The target is an anti-sigma factor antagonist from uncultured Sulfurovum sp.; the sequence shown may be one domain of it.

Target sequence: MTKITQVENSKQIIVDIKRKKLDVSNMKALKDDILKVIGEENHHLIINLKEVEFIDSSGLSVLISVFKHLKTLEGSLELSALNEQPIELLEITQLDKIFTITEASN

Starting nanobody, with both chains numbered sequentially: QVQLQESGGGLVQAGGSLRLSCAVSGSISGILFLDWYRQAPGKQRELVASLNFVDTAKYADSVKGRFTITRDNAKNTVYLQMNSLKPEDTAVYYCHARDLLIGARPPVAHYWGQGTQVTVSS

This is the structural model for those sequences.
């Protein structure tokens, strides 16, 4: 489940991930939801991971796929409000050097 | 399972050029990082160049401006173009891939080629 917010004075859309885990059990549904949000016009996304406490390699593959897709559209992807385990996963894979990671916007 | 095979090494005069190739089994487009390492006699293996999955390259300081890493997804091949070669570039060059391994911990797999010798004579 996701929540969508339009960022004022920006082309960016915030996608709030309303799950505690990103794994094989929800990866397909999540990917489909995000791709629908991107659609034809929303090419600059911020994925808010505040509620996400755990990501495995299946969940990470969703983020990789979304990033590649947005890159082909000359768009952008930011990941925000990462918890400890997701940060560690990105560091181990060295994807922290590729993804744009920001703090929560408050 | 990813398999890597290097080719294109050999003997070259200082100031010359050489292009290394690395044939990759399976799809190259999904691989997170494609790298070249080298190991000179009596020295530790060192990273020379790295290309990430969105084609951003990084280079060791000793080769910046002389070496270029590229890939051809249609041929599943990684290249290292080496220009202005110096005797100090003499080493065995290894192709390396870092890929996401679903279900693994850590979720990264590392694959190495057998290496190809580059000898730069003065």
């Amino acid at each position: 489940m996701t929540k969508i917010t339009q960022v004022e004075n920006s082309k960016q859309i915030i996608v709030d991930i309303k799950r505690k885990k990103l794994d094989v059990s929800n990866m397909k549904a999540l990917k489909d939801d995000i791709l629908k949000v991107i659609g034809e016009e929303n090419h600059h996304l911020i994925i808010n991971l505040k509620e996400v406490e755990f990501i495995d390699s299946s969940g990470l593959s969703v983020l990789i796929s979304v990033f590649k897709h947005l890159k082909t559209l000359e768009g952008s992807l930011e990941l925000s409000a990462l918890n400890e385990q997701p940060i560690e996963l990105l560091e181990i894979t060295q994807l922290d050097k590729i993804f744009t990671i920001t703090e929560a916007s408050n | 399972q990813v398999q890597l095979q290097e080719s294109g090494g050999g003997l070259v005069q200082a100031g010359g050029s050489l292009r290394l190739s690395c044939a990759v089994s399976g799809s190259i487009s999904g691989i997170l990082f494609l790298d070249w390492y080298r190991q000179a006699p009596g020295k530790q293996r060192e990273l020379v160049a790295s290309l990430n999955f969105v084609d951003t390259a990084k280079y060791a300081d000793s080769v910046k401006g002389r070496f270029t890493i590229t890939r051809d997804n249609a041929k599943n091949t990684v290249y290292l173009q080496m220009n202005s070669l110096k005797p100090e570039d003499t080493a065995v060059y290894y192709c390396h891939a870092r890929d996401l391994l679903i279900g693994a911990r850590p979720p990264v797999a590392h694959y190495w080629g057998q290496g190809t010798q580059v000898t730069v004579s003065s």

No laboratory measurements stand behind what follows: the structures and the binding effects alike are computational predictions.

## L to T at position 100

What happens when L100, in the binder's CDR3, becomes the smaller, more polar T? A large predicted loss, so the starting nanobody remains the reference. There, L100 rests against S57 and S61 of the target. With T100 the model offers no placement it can trust, so the new contacts cannot be read. The likely problem is lost greasy bulk.

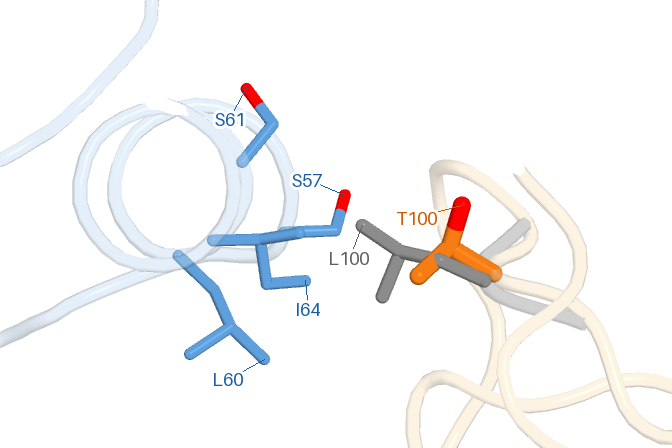
L to T at position 100, with the old side chain gray, the new one orange, and target residues S57, L60, S61 and I64 blue. The close-ups each come from a single predicted structure, whose polar contacts are dashed; the description keeps to bonds found in a majority of the models.

## P to Y at position 106 and P to F at position 107

Can two neighboring prolines in CDR3 give way to large aromatics, Y106 and F107? The pair is predicted to be severely damaging, and the reference is unchanged. P107 had been lying against the target's L89, while P106 only grazed I92. The new design has no reliable pose, so the contacts do not explain the fall. Two bulky rings may simply be too large here, but which replacement does the harm is unknown.

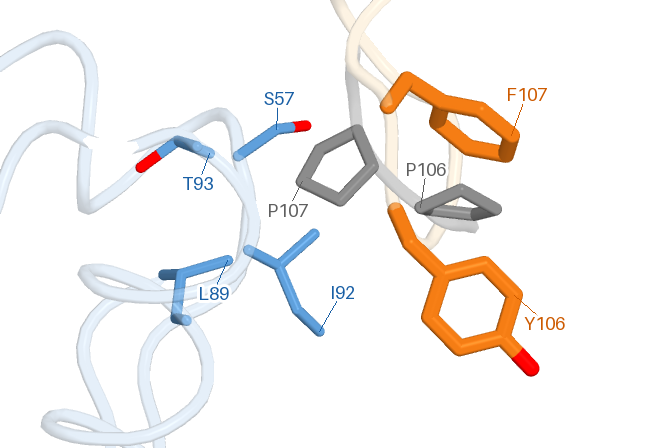
P to Y at position 106 and P to F at position 107, near target residues S57, L89, I92 and T93.

## F to Y at position 33 and L to S at position 100

Suppose F33 in CDR1 gains a hydroxyl as Y, while L100 in CDR3 shrinks to S. How does the pair fare? It ranks far lower than the reference, which stays in place. F33 had been touching Q94 and I98 of the target, and L100 had been touching S57 and S61. No dependable pose replaces them. Both replacements add polarity, and S is also much smaller than L, which may be costly; the two effects cannot be separated.

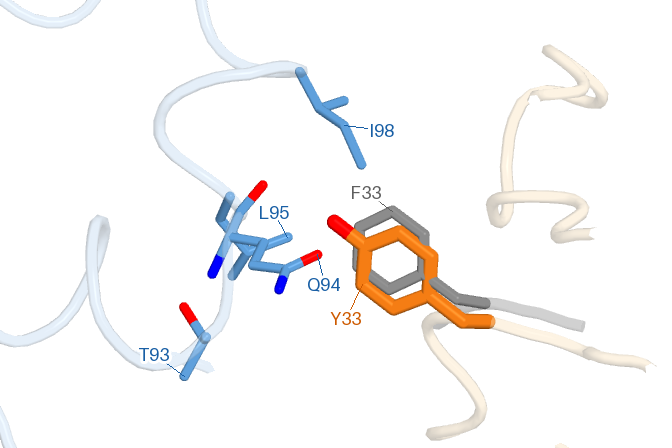
F to Y at position 33, near target residues T93, Q94, L95 and I98.

## I to T at position 28 and N to D at position 52

What if I28 in CDR1 becomes T and N52 in CDR2 becomes the negatively charged D? This design is superior by the score, a plain predicted gain, and both replacements carry forward into the new reference. Position 28 has no steady target contact before or after, and position 52 touches the target's I98 in both versions. Elsewhere, P107 picks up I92, while S29 gives up a backbone hydrogen bond to K68. The new negative charge may suit a surface that carries several lysines, though the pair was only tried together.

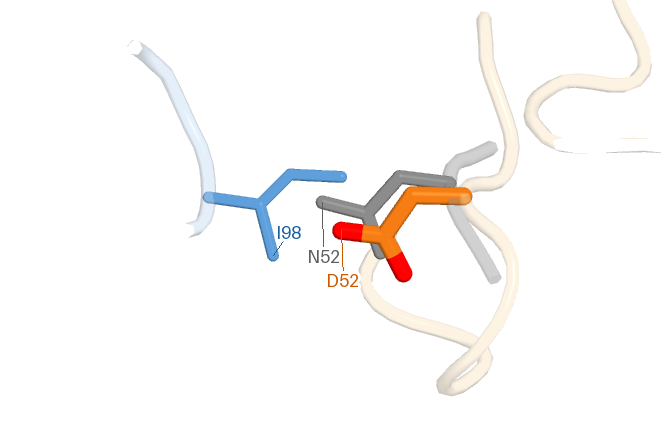
N to D at position 52, beside target residue I98.

## I to V at position 102

Does it matter if I102, in CDR3, loses a little bulk and becomes V? Hardly: the two designs are predicted to bind about equally well, and the reference stays as it was. I102 sits against S57 of the target, whereas V102 sits against neighboring S58. Both side chains are nonpolar and similar in size, which probably explains the small effect.

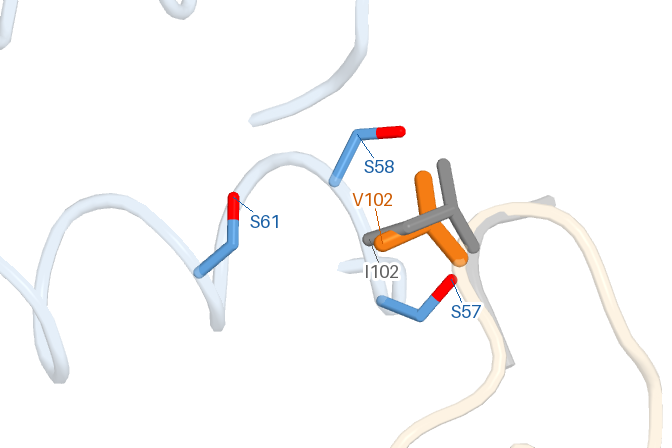
I to V at position 102, near target residues S57, S58 and S61.

## V to Q at position 54

Could V54, in CDR2, be exchanged for the longer, polar Q? The replacement is predicted to weaken binding, and the reference holds. Yet Q54 still touches F67 and K71, the same target residues that V54 meets. The losses appear in CDR3, where L101 drops a backbone hydrogen bond to S57 and P107 drops its contact with I92. A polar side chain may be a poorer partner for F67, even with the contact kept.

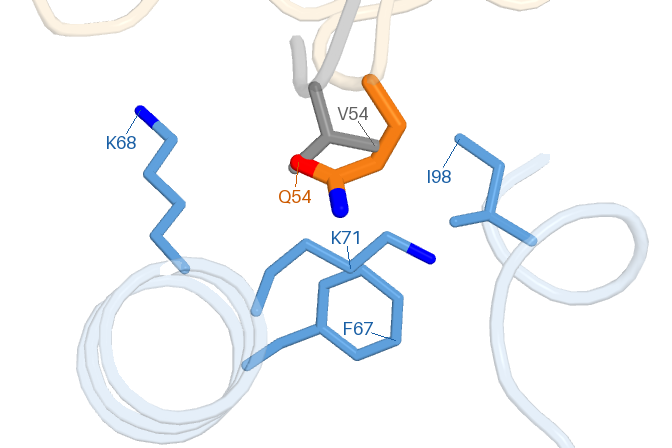
V to Q at position 54, near target residues F67, K68, K71 and I98.

## F to Y at position 53

F53, in CDR2, touches more of the target than any other binder residue. Will it accept the single hydroxyl that turns F into Y? A steep predicted loss follows, and the reference stands. F53 reaches I64, F67, K68, L95 and I98, a mostly greasy group. Y53 keeps the aromatic ring, but the model finds no pose worth trusting. Adding a polar group among nonpolar neighbors is a plausible cause.

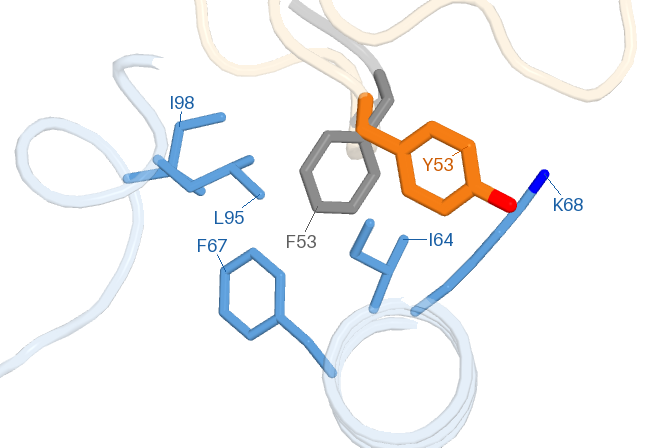
F to Y at position 53, near target residues I64, F67, K68, L95 and I98.

## S to Q at position 29 and L to W at position 100

If smaller side chains fail at position 100, might a much larger one do better? Here L100 becomes W, and S29 in CDR1 becomes Q. The design is far inferior by the score, leaving the reference alone. S29 had made only slight contact with the target's K68, while L100 held S57 and S61. No trustworthy pose emerges for the pair. W may be too big for the space L occupies, but the contribution of Q29 is not isolated.

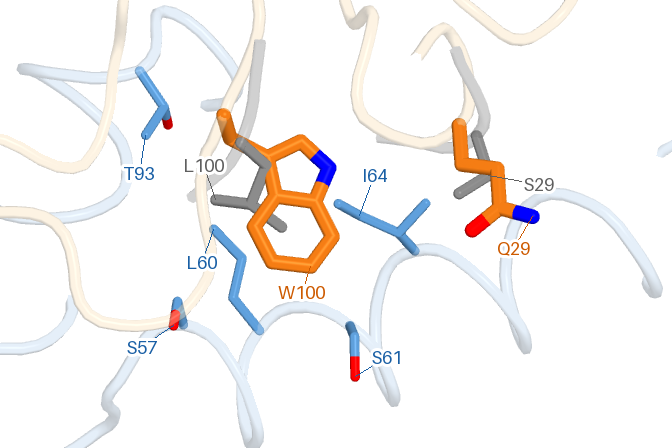
L to W at position 100 and S to Q at position 29, near target residues S57, L60, S61, I64 and T93.

## F to L at position 53

Would a nonpolar side chain without a ring serve at position 53? With L in place of F, binding is predicted to weaken greatly, and the reference is kept. This time there is a pose to read, and the binder has shifted in it. L53 still meets I64 and L95 and adds T93, but gives up F67, K68 and I98. Around it, F33 trades Q94 and I98 for T93, V54 trades K71 for I98, and I31 reaches S57. L is nonpolar but lacks the aromatic ring, and that may be why it cannot hold the original arrangement.

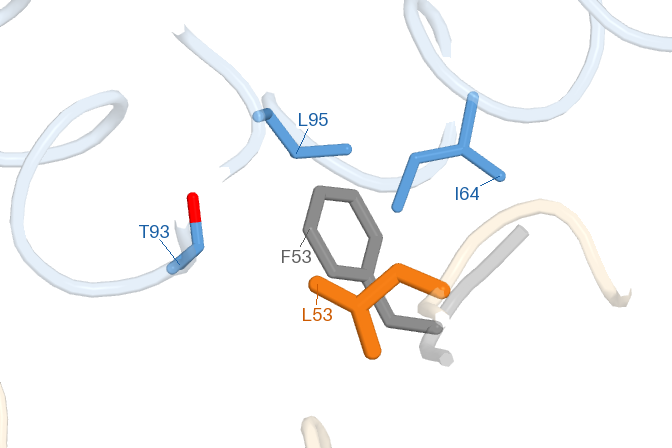
F to L at position 53, near target residues I64, T93 and L95.

## I to P at position 102

Back in CDR3, can position 102 take the rigid ring of P in place of I? The replacement is predicted to be tolerated, ranking about level with the reference, which does not change. I102 lies against the target's S57, and P102 only just reaches it. So little is lost with the contact that this position probably contributes little to binding.

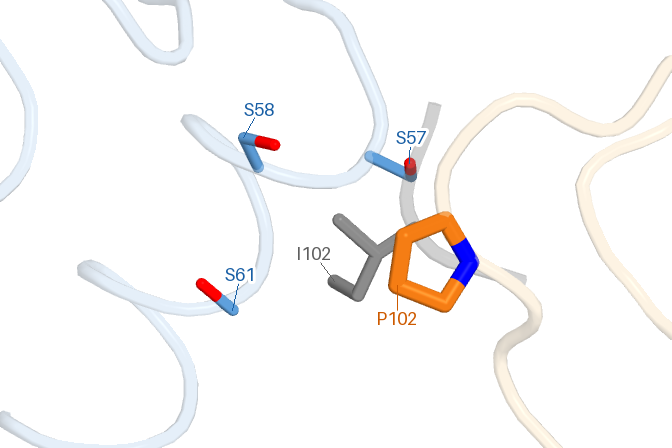
I to P at position 102, near target residues S57, S58 and S61.

## I to N at position 102

And if the side chain at 102 turns polar, with N for I? Again there is no clear predicted change, and the reference remains. N102 forms a hydrogen bond to S57 where I102 made a nonpolar contact. P106 also gains I92, but L100 loses S61, and the backbone hydrogen bonds from L101 and G103 to S57 disappear. Gains and losses may roughly cancel.

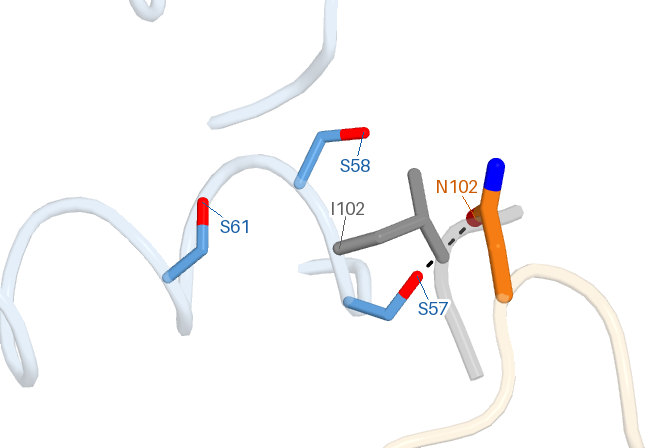
I to N at position 102, near target residues S57, S58 and S61.

## F to M at position 53

M is long, flexible and nonpolar. Can it stand in for F53? It is predicted to be highly damaging, so F53 stays in the reference. The contacts with I64, F67, K68, L95 and I98 have no readable successor, because the model settles on no credible pose. As with L, the missing aromatic ring is the likeliest reason.

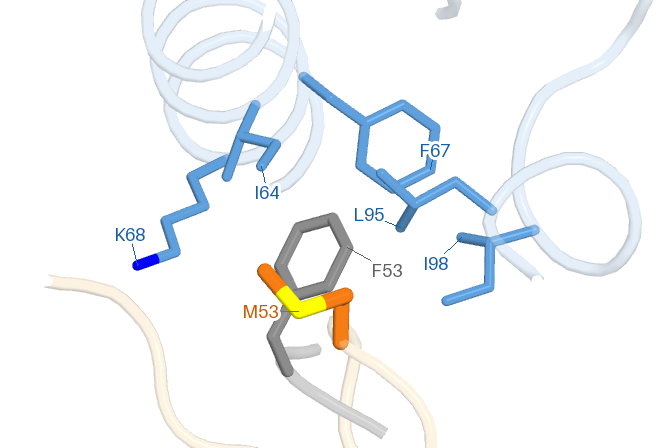
F to M at position 53, near target residues I64, F67, K68, L95 and I98.

## D to R at position 99

What does reversing a charge do in CDR3, when D99 becomes R? The design ranks higher than the reference, a plain predicted gain, and R99 is carried forward. Neither D99 nor R99 makes a steady contact with the target, so the contacts do not explain the improvement.

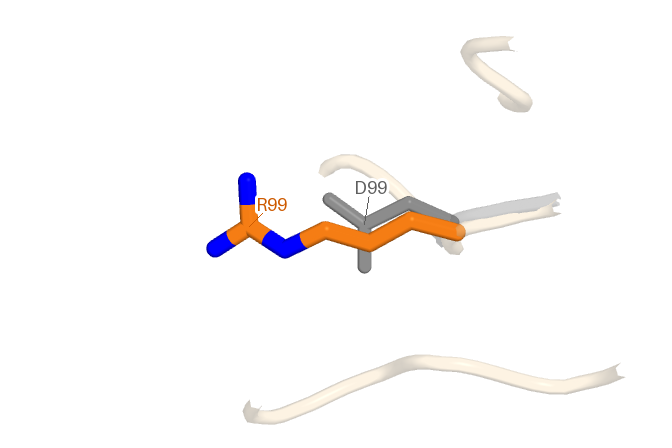
D to R at position 99, where no target residue is close enough to be drawn.

## V to G at position 54 and L to M at position 100

How does the binder respond when V54 loses its side chain to G while L100 becomes the longer M? With a large predicted loss; the reference is unaltered. V54 had covered F67, K68 and K71, and G54 keeps only a backbone hydrogen bond to K71. M100 actually touches more than L100 did, adding L60 and I64 to S57 and S61, while P107 loses L89. The missing nonpolar side chain at 54 may hurt, but the two replacements cannot be told apart.

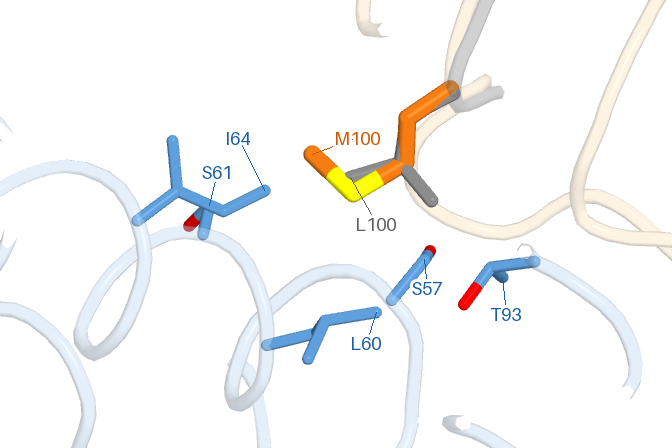
L to M at position 100, near target residues S57, L60, S61, I64 and T93.

## L to F at position 100

Now position 100 alone: would the aromatic F improve on L? No, it is predicted to weaken binding greatly, and L100 stays in the reference. F100 keeps S57 and S61 and adds L60 and I64, so it touches more of the target, not less. The one listed loss is the backbone hydrogen bond from L101 to S57. F may be too bulky here, and extra contacts evidently do not guarantee a better prediction.

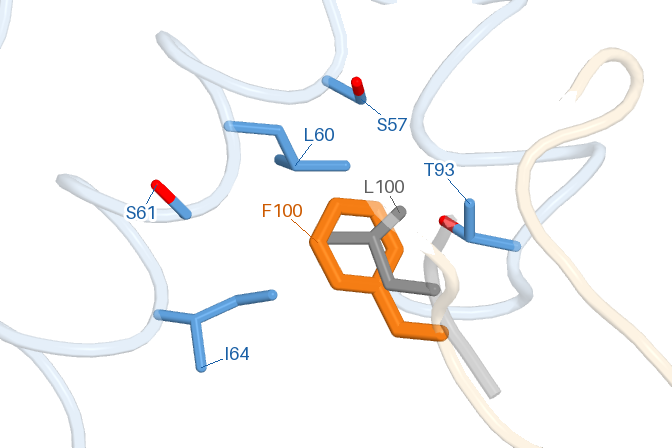
L to F at position 100, near target residues S57, L60, S61, I64 and T93.

## R to L at position 98

R98, in CDR3, makes a hydrogen bond to the target's Q94. Is it wise to replace it with L, which cannot? The replacement is predicted to be advantageous, by a plain margin, and L98 joins the reference. L98 still meets Q94, now through nonpolar contact. Shedding a positive charge near a lysine-bearing surface may outweigh the lost hydrogen bond.

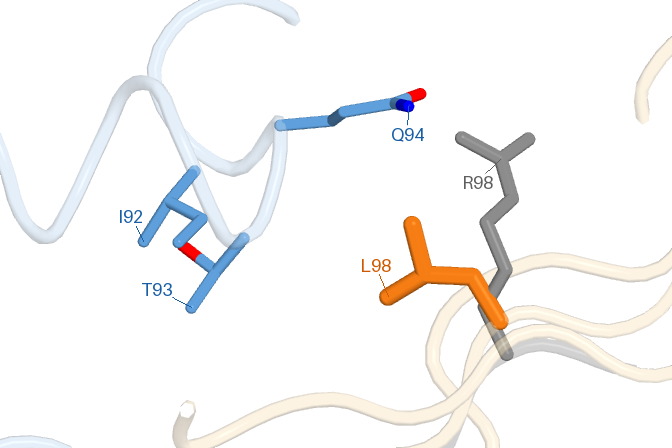
R to L at position 98, near target residues I92, T93 and Q94.

## R to D at position 99 and I to L at position 102

What if position 99 returns to D while I102 becomes L? The score barely separates this design from the reference, which keeps R99 and I102. Position 99 is again without steady target contact, and L102 touches S57 just as I102 did. The contacts give no reason to expect a difference, and the pairing leaves each separate effect unknown.

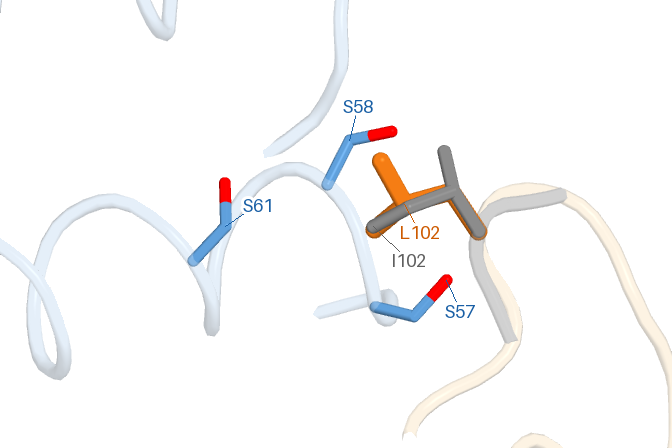
I to L at position 102, near target residues S57, S58 and S61.

## D to H at position 52

Does position 52 need its negative charge, or will H do? H52 is predicted to weaken binding, and D52 stays. Both side chains touch the target's I98, but P107 loses I92 in the new design. Since the direct contact survives, losing the negative charge is a reasonable suspect.

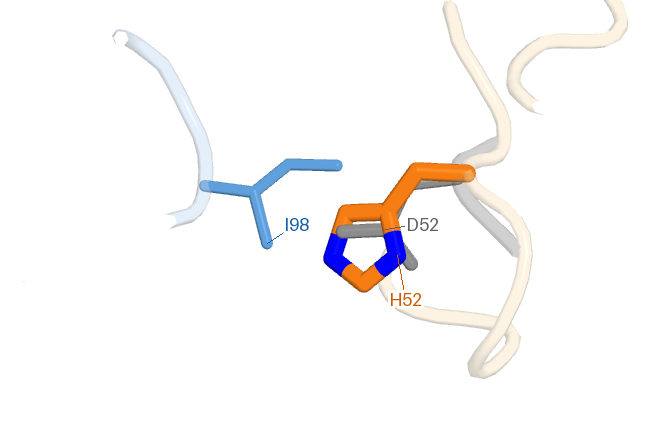
D to H at position 52, beside target residue I98.

## D to I at position 52

If position 52 rests on I98, should a greasy I not suit it better? On the contrary, the design ranks far lower, and the reference keeps D52. I52 does touch I98, but V54 loses F67 and K71, and K58 loses its side-chain hydrogen bond to the backbone of K97. Here too the negative charge is gone, which may matter more than a nonpolar match.

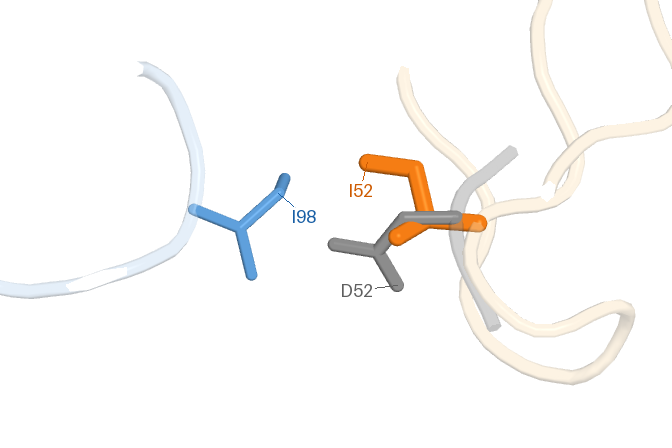
D to I at position 52, beside target residue I98.

## What this target asks of a binder

The overall best design carries T28, D52, L98 and R99, and its predicted binding is far stronger than the starting nanobody's: QVQLQESGGGLVQAGGSLRLSCAVSGSTSGILFLDWYRQAPGKQRELVASLDFVDTAKYADSVKGRFTITRDNAKNTVYLQMNSLKPEDTAVYYCHALRLLIGARPPVAHYWGQGTQVTVSS

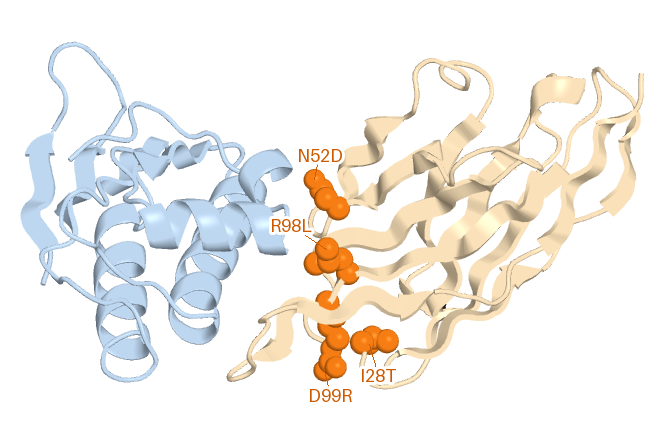
The whole final complex, with the target pale blue, the binder pale orange, and the side chains that differ from the start shown as orange spheres.

The predictions favor a nonpolar core held by two binder residues. Position 53 wants F, set among I64, F67, K68, L95 and I98 of the target; Y, L and M all fall far behind. Position 100 wants L, against S57: F alone and T alone are both heavily penalized, and S, W and M fare no better in pairs.

Around that core, position 54 favors a small nonpolar V near F67 and K71, with Q weaker and G poor in a pair. Position 52 favors a negative D beside I98, over H and especially I. Position 98 favors L over R against Q94. K58 is worth keeping for its hydrogen bond to the backbone of K97.

Position 102 is forgiving: V, P and N all score about the same as I. R99 helped when tried alone, for reasons the contacts do not show, and T28 was never tested apart from D52.

What to avoid, then, is polarity or a missing ring at 53, any change of size at 100, and bulky aromatics at 106 and 107, though those last were only tried together. Nor should contacts simply be counted: at position 100, F touched more of the target and was still predicted to bind far less well.